# Side-chain changes in a minibinder against a TfoX-like protein

Target, a TfoX-like protein from Roseobacteraceae: MALGDSDIAFALELFEPLGDLTTRRMFGGMAIYHQGVIFALLRSDATLLLKAEGDFRARLEADGWDRWTHTRKNGTETSMPYYIIPSEVLDDPESASDLARASLDSR

Starting minibinder, 91 residues: SEFREEMKRKIKIYFKIYDKIERRIKDELGDEYEEDLMGLSATLIDVEDAYKRGASEEELIRVFRDYKNALIEFLEHVKREKGLDLLYLVQ

Predicted structure:
């Protein structure tokens, strides 16, 4: 499924309060940056992911966020430092932007 | 430093390599490997991010090597399953 203009617009609108957003097209998806620092990924199926490291990662895991994991063709499972943004956060731009700031600050 | 300049150059080259691989796979095989390519690109972006934030030489060597190994394993799989040999682009 290809990533549509409305999916991209939704993600950028969600994080608009941060300002200074840029993007990088990926195969089937998009990386989202604030002032040149990556903090989010938009997958081809429109799943929006937040980058998390250190204590922020532990916070998200304690809050029950699912970590992005995929199985490579050789059977190896790879876990990425990106977490699926829950629907209740997607419905609350202020919360989404606060968490994006926390992601940026955890760097 | 000479290490950081070399690492910066390697990262730029590997983005160009990734872009070429992505295009070849999409053109010849369609979207079958979309998730694999998404994971590889995210990993390469994370290597660049570590470089920009000033990660240690030890960390940069490790994360770059992990990316290169993942890329090679993926390309070996594509060659085995589809007959498309892109390994020469990495060497």
């Amino acid at each position: 499924m290809a990533l549509g203009d409305s999916d991209i617009a939704f993600a950028l609108e969600l994080f608009e309060p941060l300002g200074d957003l840029t993007t990088r097209r990926m195969f089937g998806g998009m990386a989202i940056y604030h002032q040149g620092v990556i903090f989010a990924l938009l997958r081809s199926d429109a799943t929006l992911l937040l980058k998390a490291e250190g204590d922020f990662r532990a916070r998200l895991e304690a809050d029950g966020w699912d970590r992005w994991t995929h199985t490579r063709k050789n059977g190896t499972e790879t876990s990425m430092p990106y977490y699926i943004i829950p629907s209740e956060v997607l419905d609350d731009p202020e919360s989404a932007s606060d968490l994006a700031r926390a992601s940026l600050d955890s760097r | 430093s000479e290490f950081r300049e070399e690492m910066k150059r390697k990262i730029k080259i590997y983005f160009k390599i990734y872009d070429k691989i992505e295009r070849r796979i999409k053109d010849e095989l369609g979207d079958e490997y979309e998730e694999d390519l998404m994971g590889l690109s995210a990993t390469l972006i994370d290597v660049e991010d570590a470089y920009k934030r000033g990660a240690s030489e030890e960390e940069l060597i490790r994360v770059f090597r992990d990316y290169k190994n993942a890329l090679i394993e993926f390309l070996e799989h594509v060659k085995r399953e589809k007959g498309l040999d892109l390994l020469y682009l990495v060497q």

The site combines a nonpolar patch, formed by target Met26, Phe27 and Trp68, with the basic residues Arg24, Arg43, Lys51, Arg72, Lys73 and Arg107. Binder helix 2 supplies most of the contacts, while helix 1 meets target Arg24 and Phe27, and helix 3 meets the target loop from Arg72 to Asn74.

All structures and effects on binding described here are computed, not measured experimentally. Each design is compared with the working design, the best one so far.

## D49T

With D49T, the binder is predicted to bind worse. Asp49 in helix 2 forms salt bridges with target Lys51 and Arg107 and rests against Ile38, whereas threonine only grazes the surface. The lost charge pairs probably outweigh any relief from repulsion by nearby target Glu53.

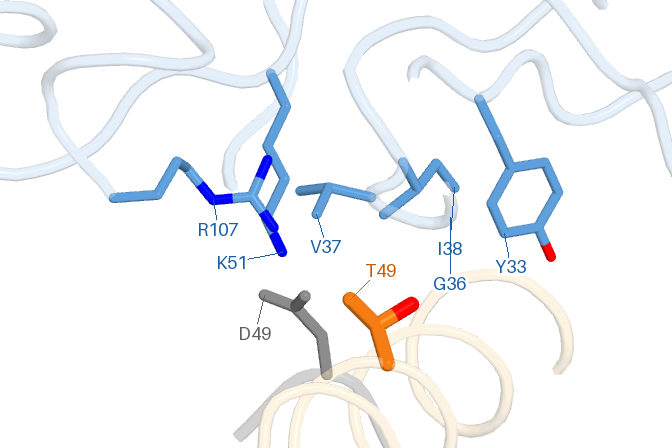
D49T, with the old side chain in gray, the new one in orange, and target residues including Ile38, Lys51 and Arg107 in blue. Only one of the repeated predictions is pictured each time, with dashes for its possible hydrogen bonds; the text follows the consensus of the predictions, so the two can differ.

## L37I

L37I is predicted to be tolerated, without a gain, so leucine stays. Both isomers lie against target Phe27 from helix 2, suggesting that this nonpolar contact accepts either branching pattern.

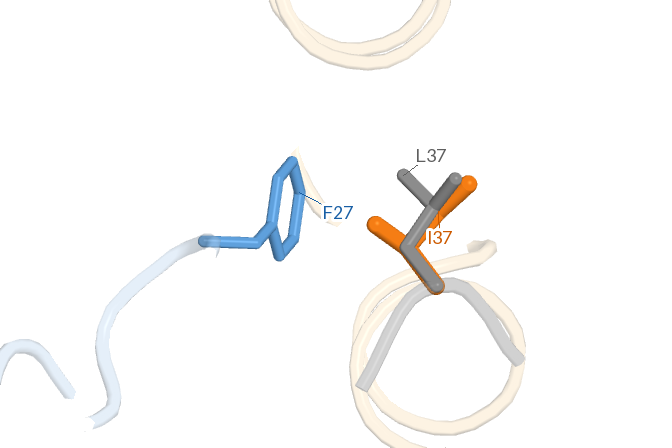
L37I beside target Phe27.

## E48Q

Predicted affinity decreases with E48Q. Glu48 in helix 2 pairs with target Arg24, but glutamine holds no lasting contact, and neighbouring packing against target Trp68 and Ile38 also lapses. Because the two side chains are similar in size, the missing charge is the likely cause.

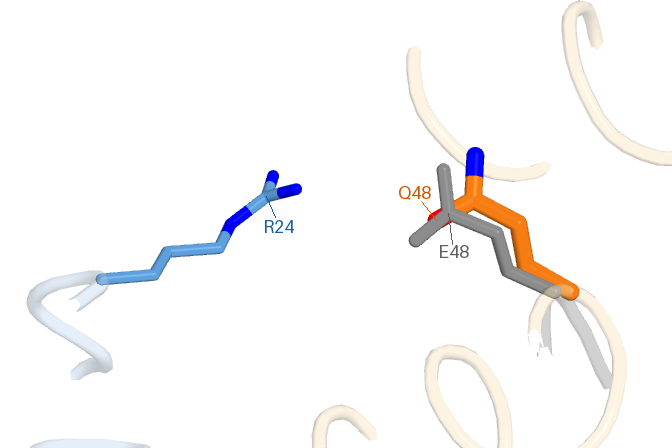
E48Q beside target Arg24.

## Y33V

Y33V leaves predicted affinity about the same and is not kept. Binder Tyr33 in helix 2 leans on target Lys73. Valine gives up that contact, but binder Asp36 gains a salt bridge to the same lysine, which may compensate.

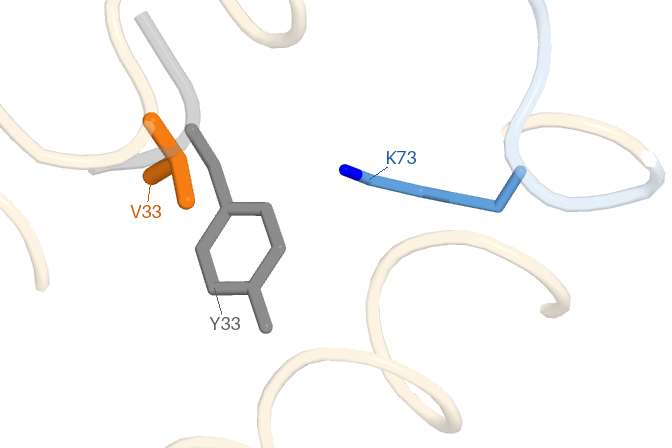
Y33V beside target Lys73.

## E35H

The modelled interaction gets weaker with E35H. This helix 2 position trades a salt bridge to target Arg43 for contact with His70, and binder Ala42 loses touch with target Trp68. A new pairing of binder Glu32 with target Lys73 apparently cannot make up the difference.

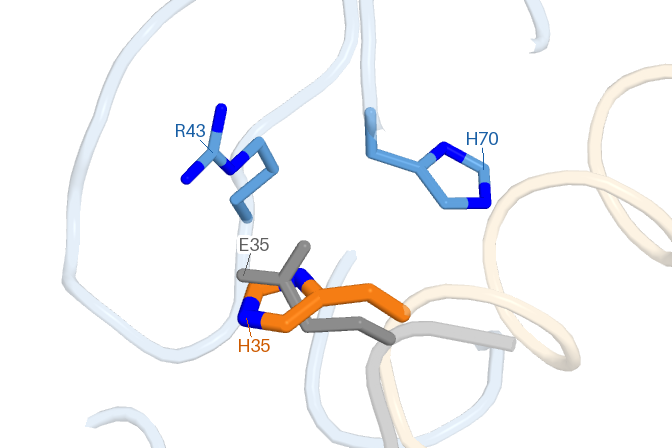
E35H with target Arg43 and His70.

## E73W

E73W is expected to hurt binding. Glu73 in helix 3 makes a salt bridge to target Arg72 and a hydrogen bond to Asn74. The tryptophan variant cannot be placed reliably, so a mismatch between its bulky ring and this polar loop is only an inference.

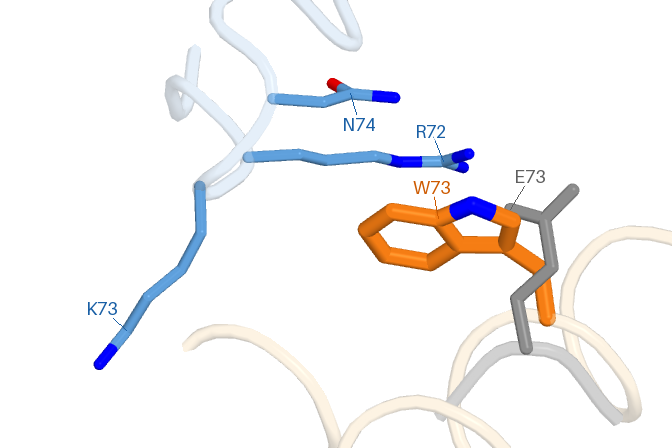
E73W with target Arg72, Lys73 and Asn74.

## E22N

The E22N design is predicted to bind about as well, and glutamate stays. Asparagine preserves the contact from helix 1 to target Phe27 but loses the hydrogen bond to its backbone, which therefore seems dispensable.

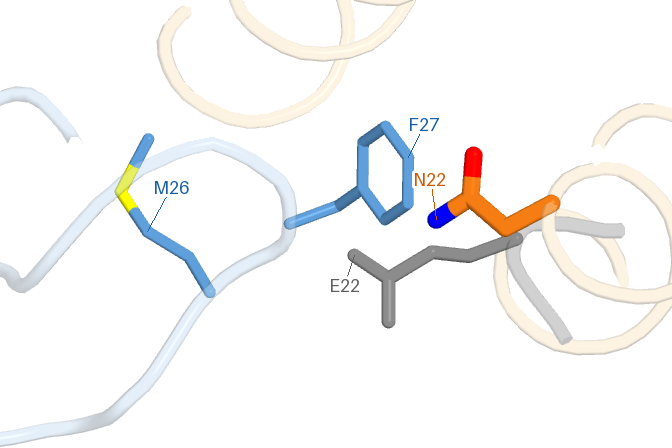
E22N with target Met26 and Phe27.

## M38K

M38K is predicted to be severely damaging. Met38 in helix 2 nestles among target Met26, Gly29, Arg43 and Trp68. The lysine variant's structure is uncertain, but burying a positive charge in largely nonpolar surroundings beside an arginine is plausibly costly.

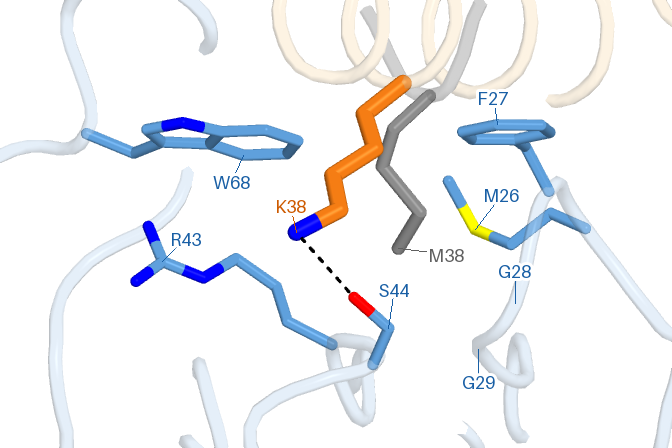
M38K among target residues including Met26, Gly29, Arg43 and Trp68.

## I45F

Predicted affinity decreases sharply with I45F. Ile45 in helix 2 sits against target Met26. A rigid aromatic ring may be too large for this space, although there is no dependable model of the complex to show a clash.

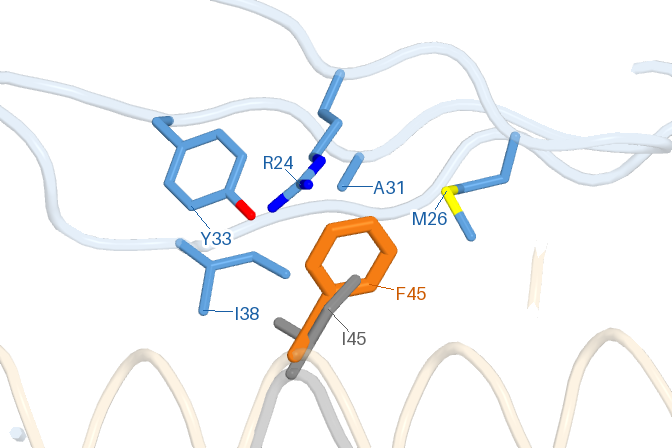
I45F near target Arg24, Met26 and Ile38.

## D46I

The D46I design is predicted to bind worse. Asp46 in helix 2 forms a salt bridge with target Lys51 and a hydrogen bond with Tyr82. Isoleucine can make neither and touches target Pro81 instead, apparently a poor exchange.

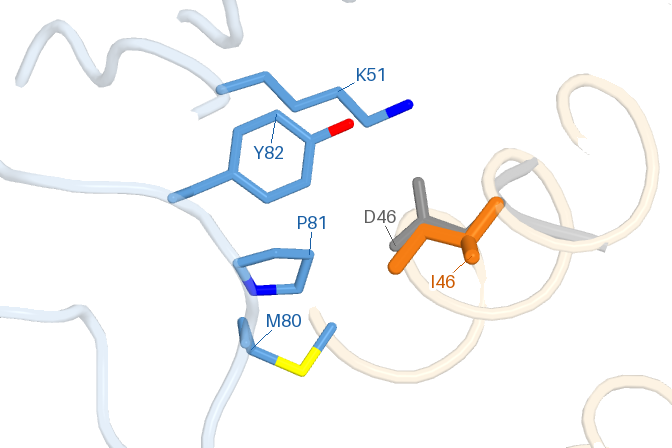
D46I with target Lys51, Met80, Pro81 and Tyr82.

## A42F

A42F is predicted to be tolerated but brings no advantage, so it is not carried forward. Ala42 in helix 2 touches target Trp68, and phenylalanine also reaches Met26, Leu41 and Met80. The contacts do not explain why this broader packing yields nothing.

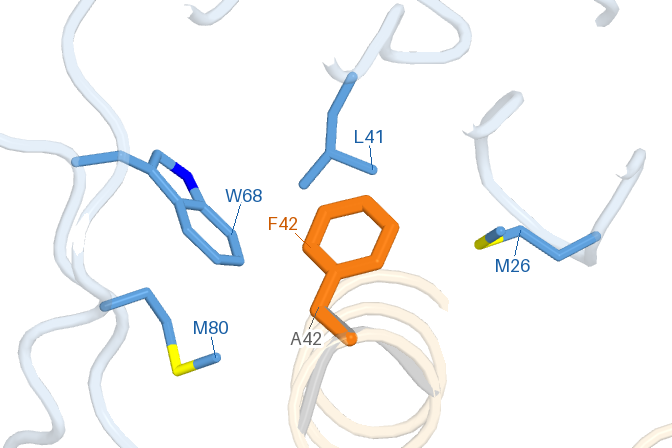
A42F with target Met26, Leu41, Trp68 and Met80.

## E35G

With E35G, the modelled interaction gets much weaker. Glycine cannot replace the glutamate's salt bridge to target Arg43, and the resulting arrangement is uncertain. Histidine loses that bridge at a smaller cost, so glycine may also loosen helix 2 or leave a gap.

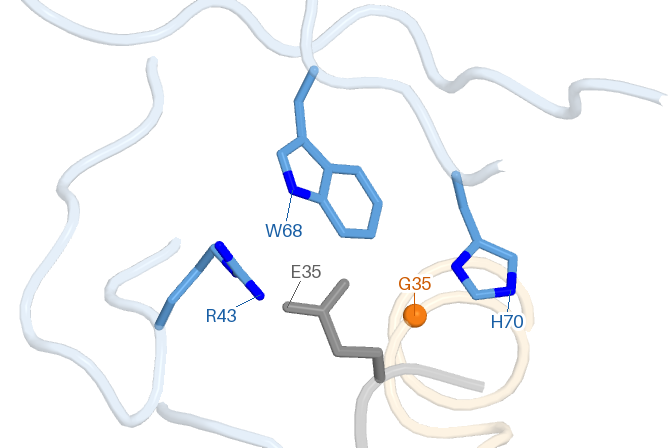
E35G with target Arg43, Trp68 and His70.

## E22K

E22K is expected to hurt binding greatly. Whether the helix 1 contact with target Phe27 survives is unclear, because the variant has no reliable placement. Since neutral asparagine is tolerated, bringing a positive charge toward a basic site is a likelier cause than losing the backbone hydrogen bond.

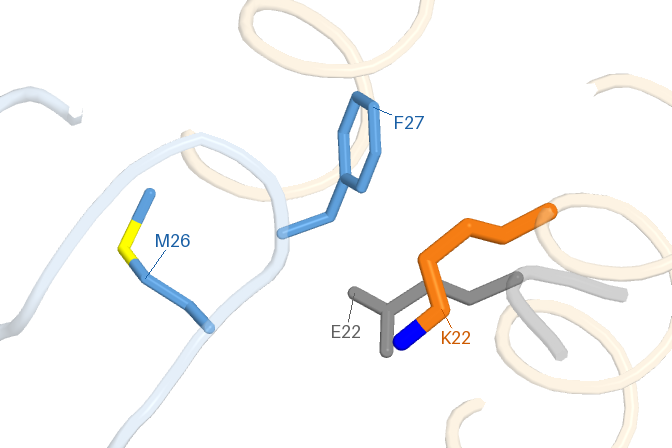
E22K with target Met26 and Phe27.

## M38V

Predicted affinity decreases with M38V. Of methionine's target partners, valine keeps Trp68 but loses Met26, Gly29 and Arg43. The salt bridge from binder Glu73 to target Arg72 also disappears. Nonpolar character alone seems insufficient here without the length to fill the space.

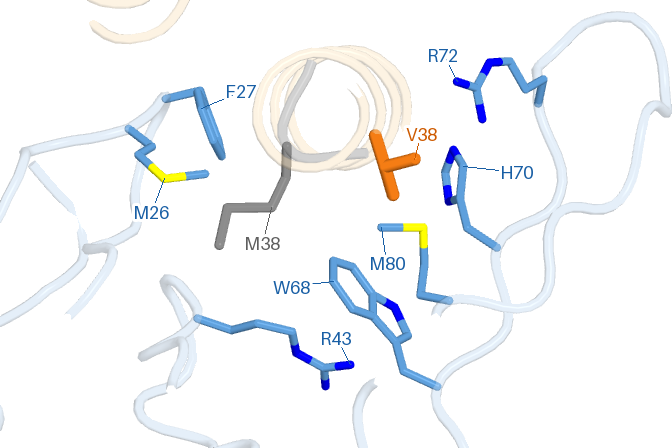
M38V among target residues including Met26, Arg43 and Trp68.

## G39A

With G39A, the binder is predicted to bind far better, and this becomes the working design. Gly39 in helix 2 only skims target Trp68, His70 and Met80, while alanine settles against His70. Binder Asp36 gains a salt bridge to target Lys73, and binder Arg53 no longer holds its charge close to target Arg107, although binder Met38 loses contact with Trp68. The added methyl group may both fill a small gap and steady the helix.

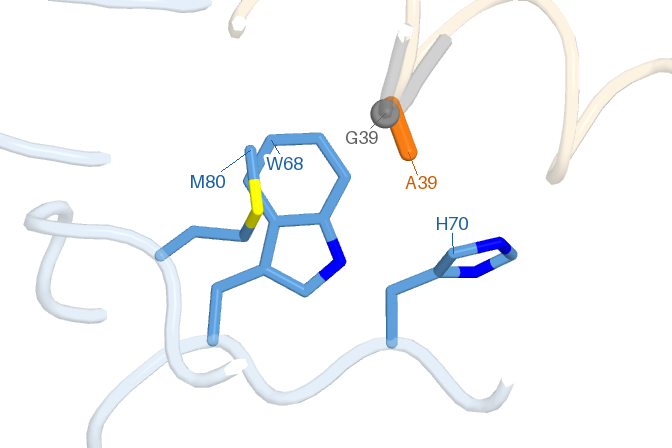
G39A with target Trp68, His70 and Met80.

## E34M

The modelled interaction gets stronger with E34M, which joins G39A in the working design. Glu34 in helix 2 touches target Phe27 and hydrogen-bonds to Ser44, whereas methionine lies along Phe27 and Gly28. Contacts from binder Ser41 to target Met26 and binder Ile45 to target Arg24 drop away. A flexible nonpolar chain probably suits the Phe27 loop well enough to outweigh these losses and the missing hydrogen bond.

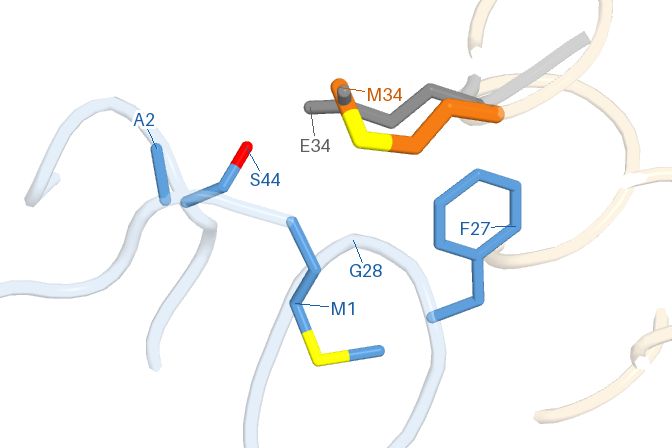
E34M near target Phe27, Gly28 and Ser44.

## E48A

E48A is predicted to be strongly damaging. The salt bridge to target Arg24 vanishes, and alanine finds no stable partner. Together with E48Q, made in the starting design, this points to a need for negative charge at this position.

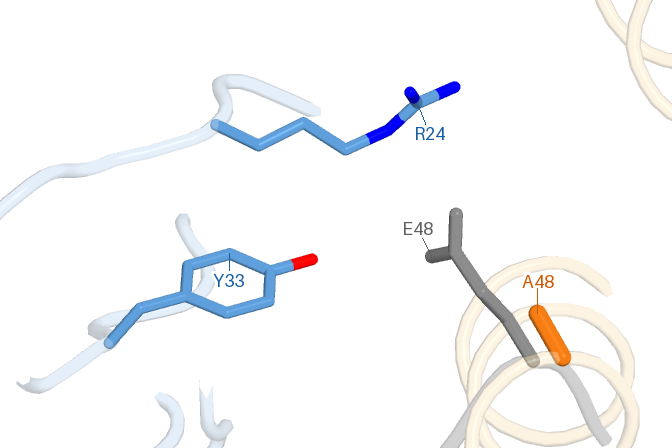
E48A with target Arg24 and Tyr33.

## M38F

Predicted affinity increases with M38F, and the change is kept. In the working design, Met38 touches target Met26, Gly28, Gly29, Arg43 and, once again, Trp68. Phenylalanine retains all of these and adds Leu41. Given the lysine and valine results, this pocket appears to prefer a large, uncharged side chain that fills it.

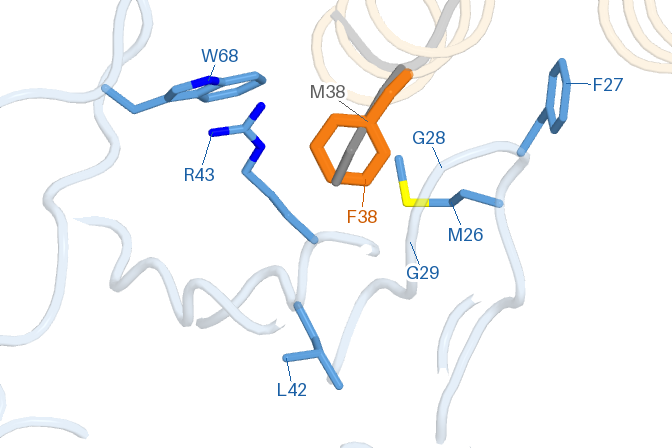
M38F among target residues including Met26, Gly29, Arg43 and Trp68.

## G39A, E34M and M38F together

The best design carries these three helix 2 changes. It is predicted to bind far better than the starting minibinder, and its interface is modelled with confidence.

Final sequence: SEFREEMKRKIKIYFKIYDKIERRIKDELGDEYMEDLFALSATLIDVEDAYKRGASEEELIRVFRDYKNALIEFLEHVKREKGLDLLYLVQ

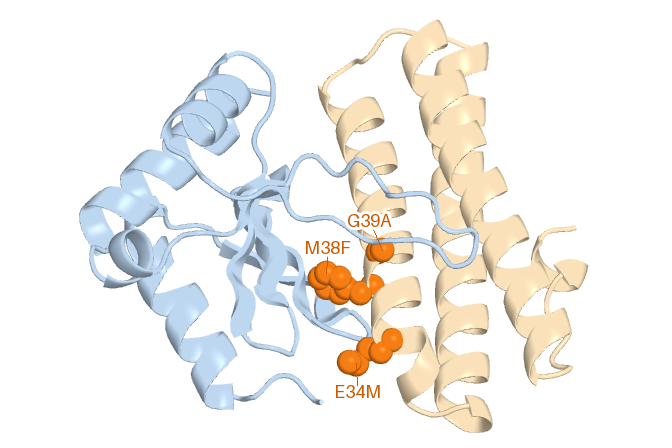
The final complex, with the target in pale blue, the binder in pale orange, and the side chains changed by E34M, M38F and G39A as orange spheres.

## What the target wants from a binder

The predictions favor a helix with a closely fitted nonpolar centre. On the binder, this means phenylalanine at position 38 between target Met26, Leu41 and Trp68, alanine at 39 against His70, and methionine at 34 along the Phe27 loop. Extra bulk is not a general benefit: position 45 favors isoleucine over phenylalanine, and a ring at 42 is merely tolerated. Positions 33 and 37 accept valine and isoleucine, respectively.

Around this centre, the predictions favor acidic side chains facing the target's basic and polar groups. Binder Glu35 pairs with target Arg43, Asp46 with Lys51 and Tyr82, Glu48 with Arg24, and Asp49 with Lys51 and Arg107, while Glu73 hydrogen-bonds to Asn74. The acids that can be replaced, Glu22 by asparagine and Glu34 by methionine, form no salt bridge with the target. The changes to avoid, all expected to weaken binding, are neutralizing a paired acid, shortening the side chain at position 38, and placing lysine at 22 or 38.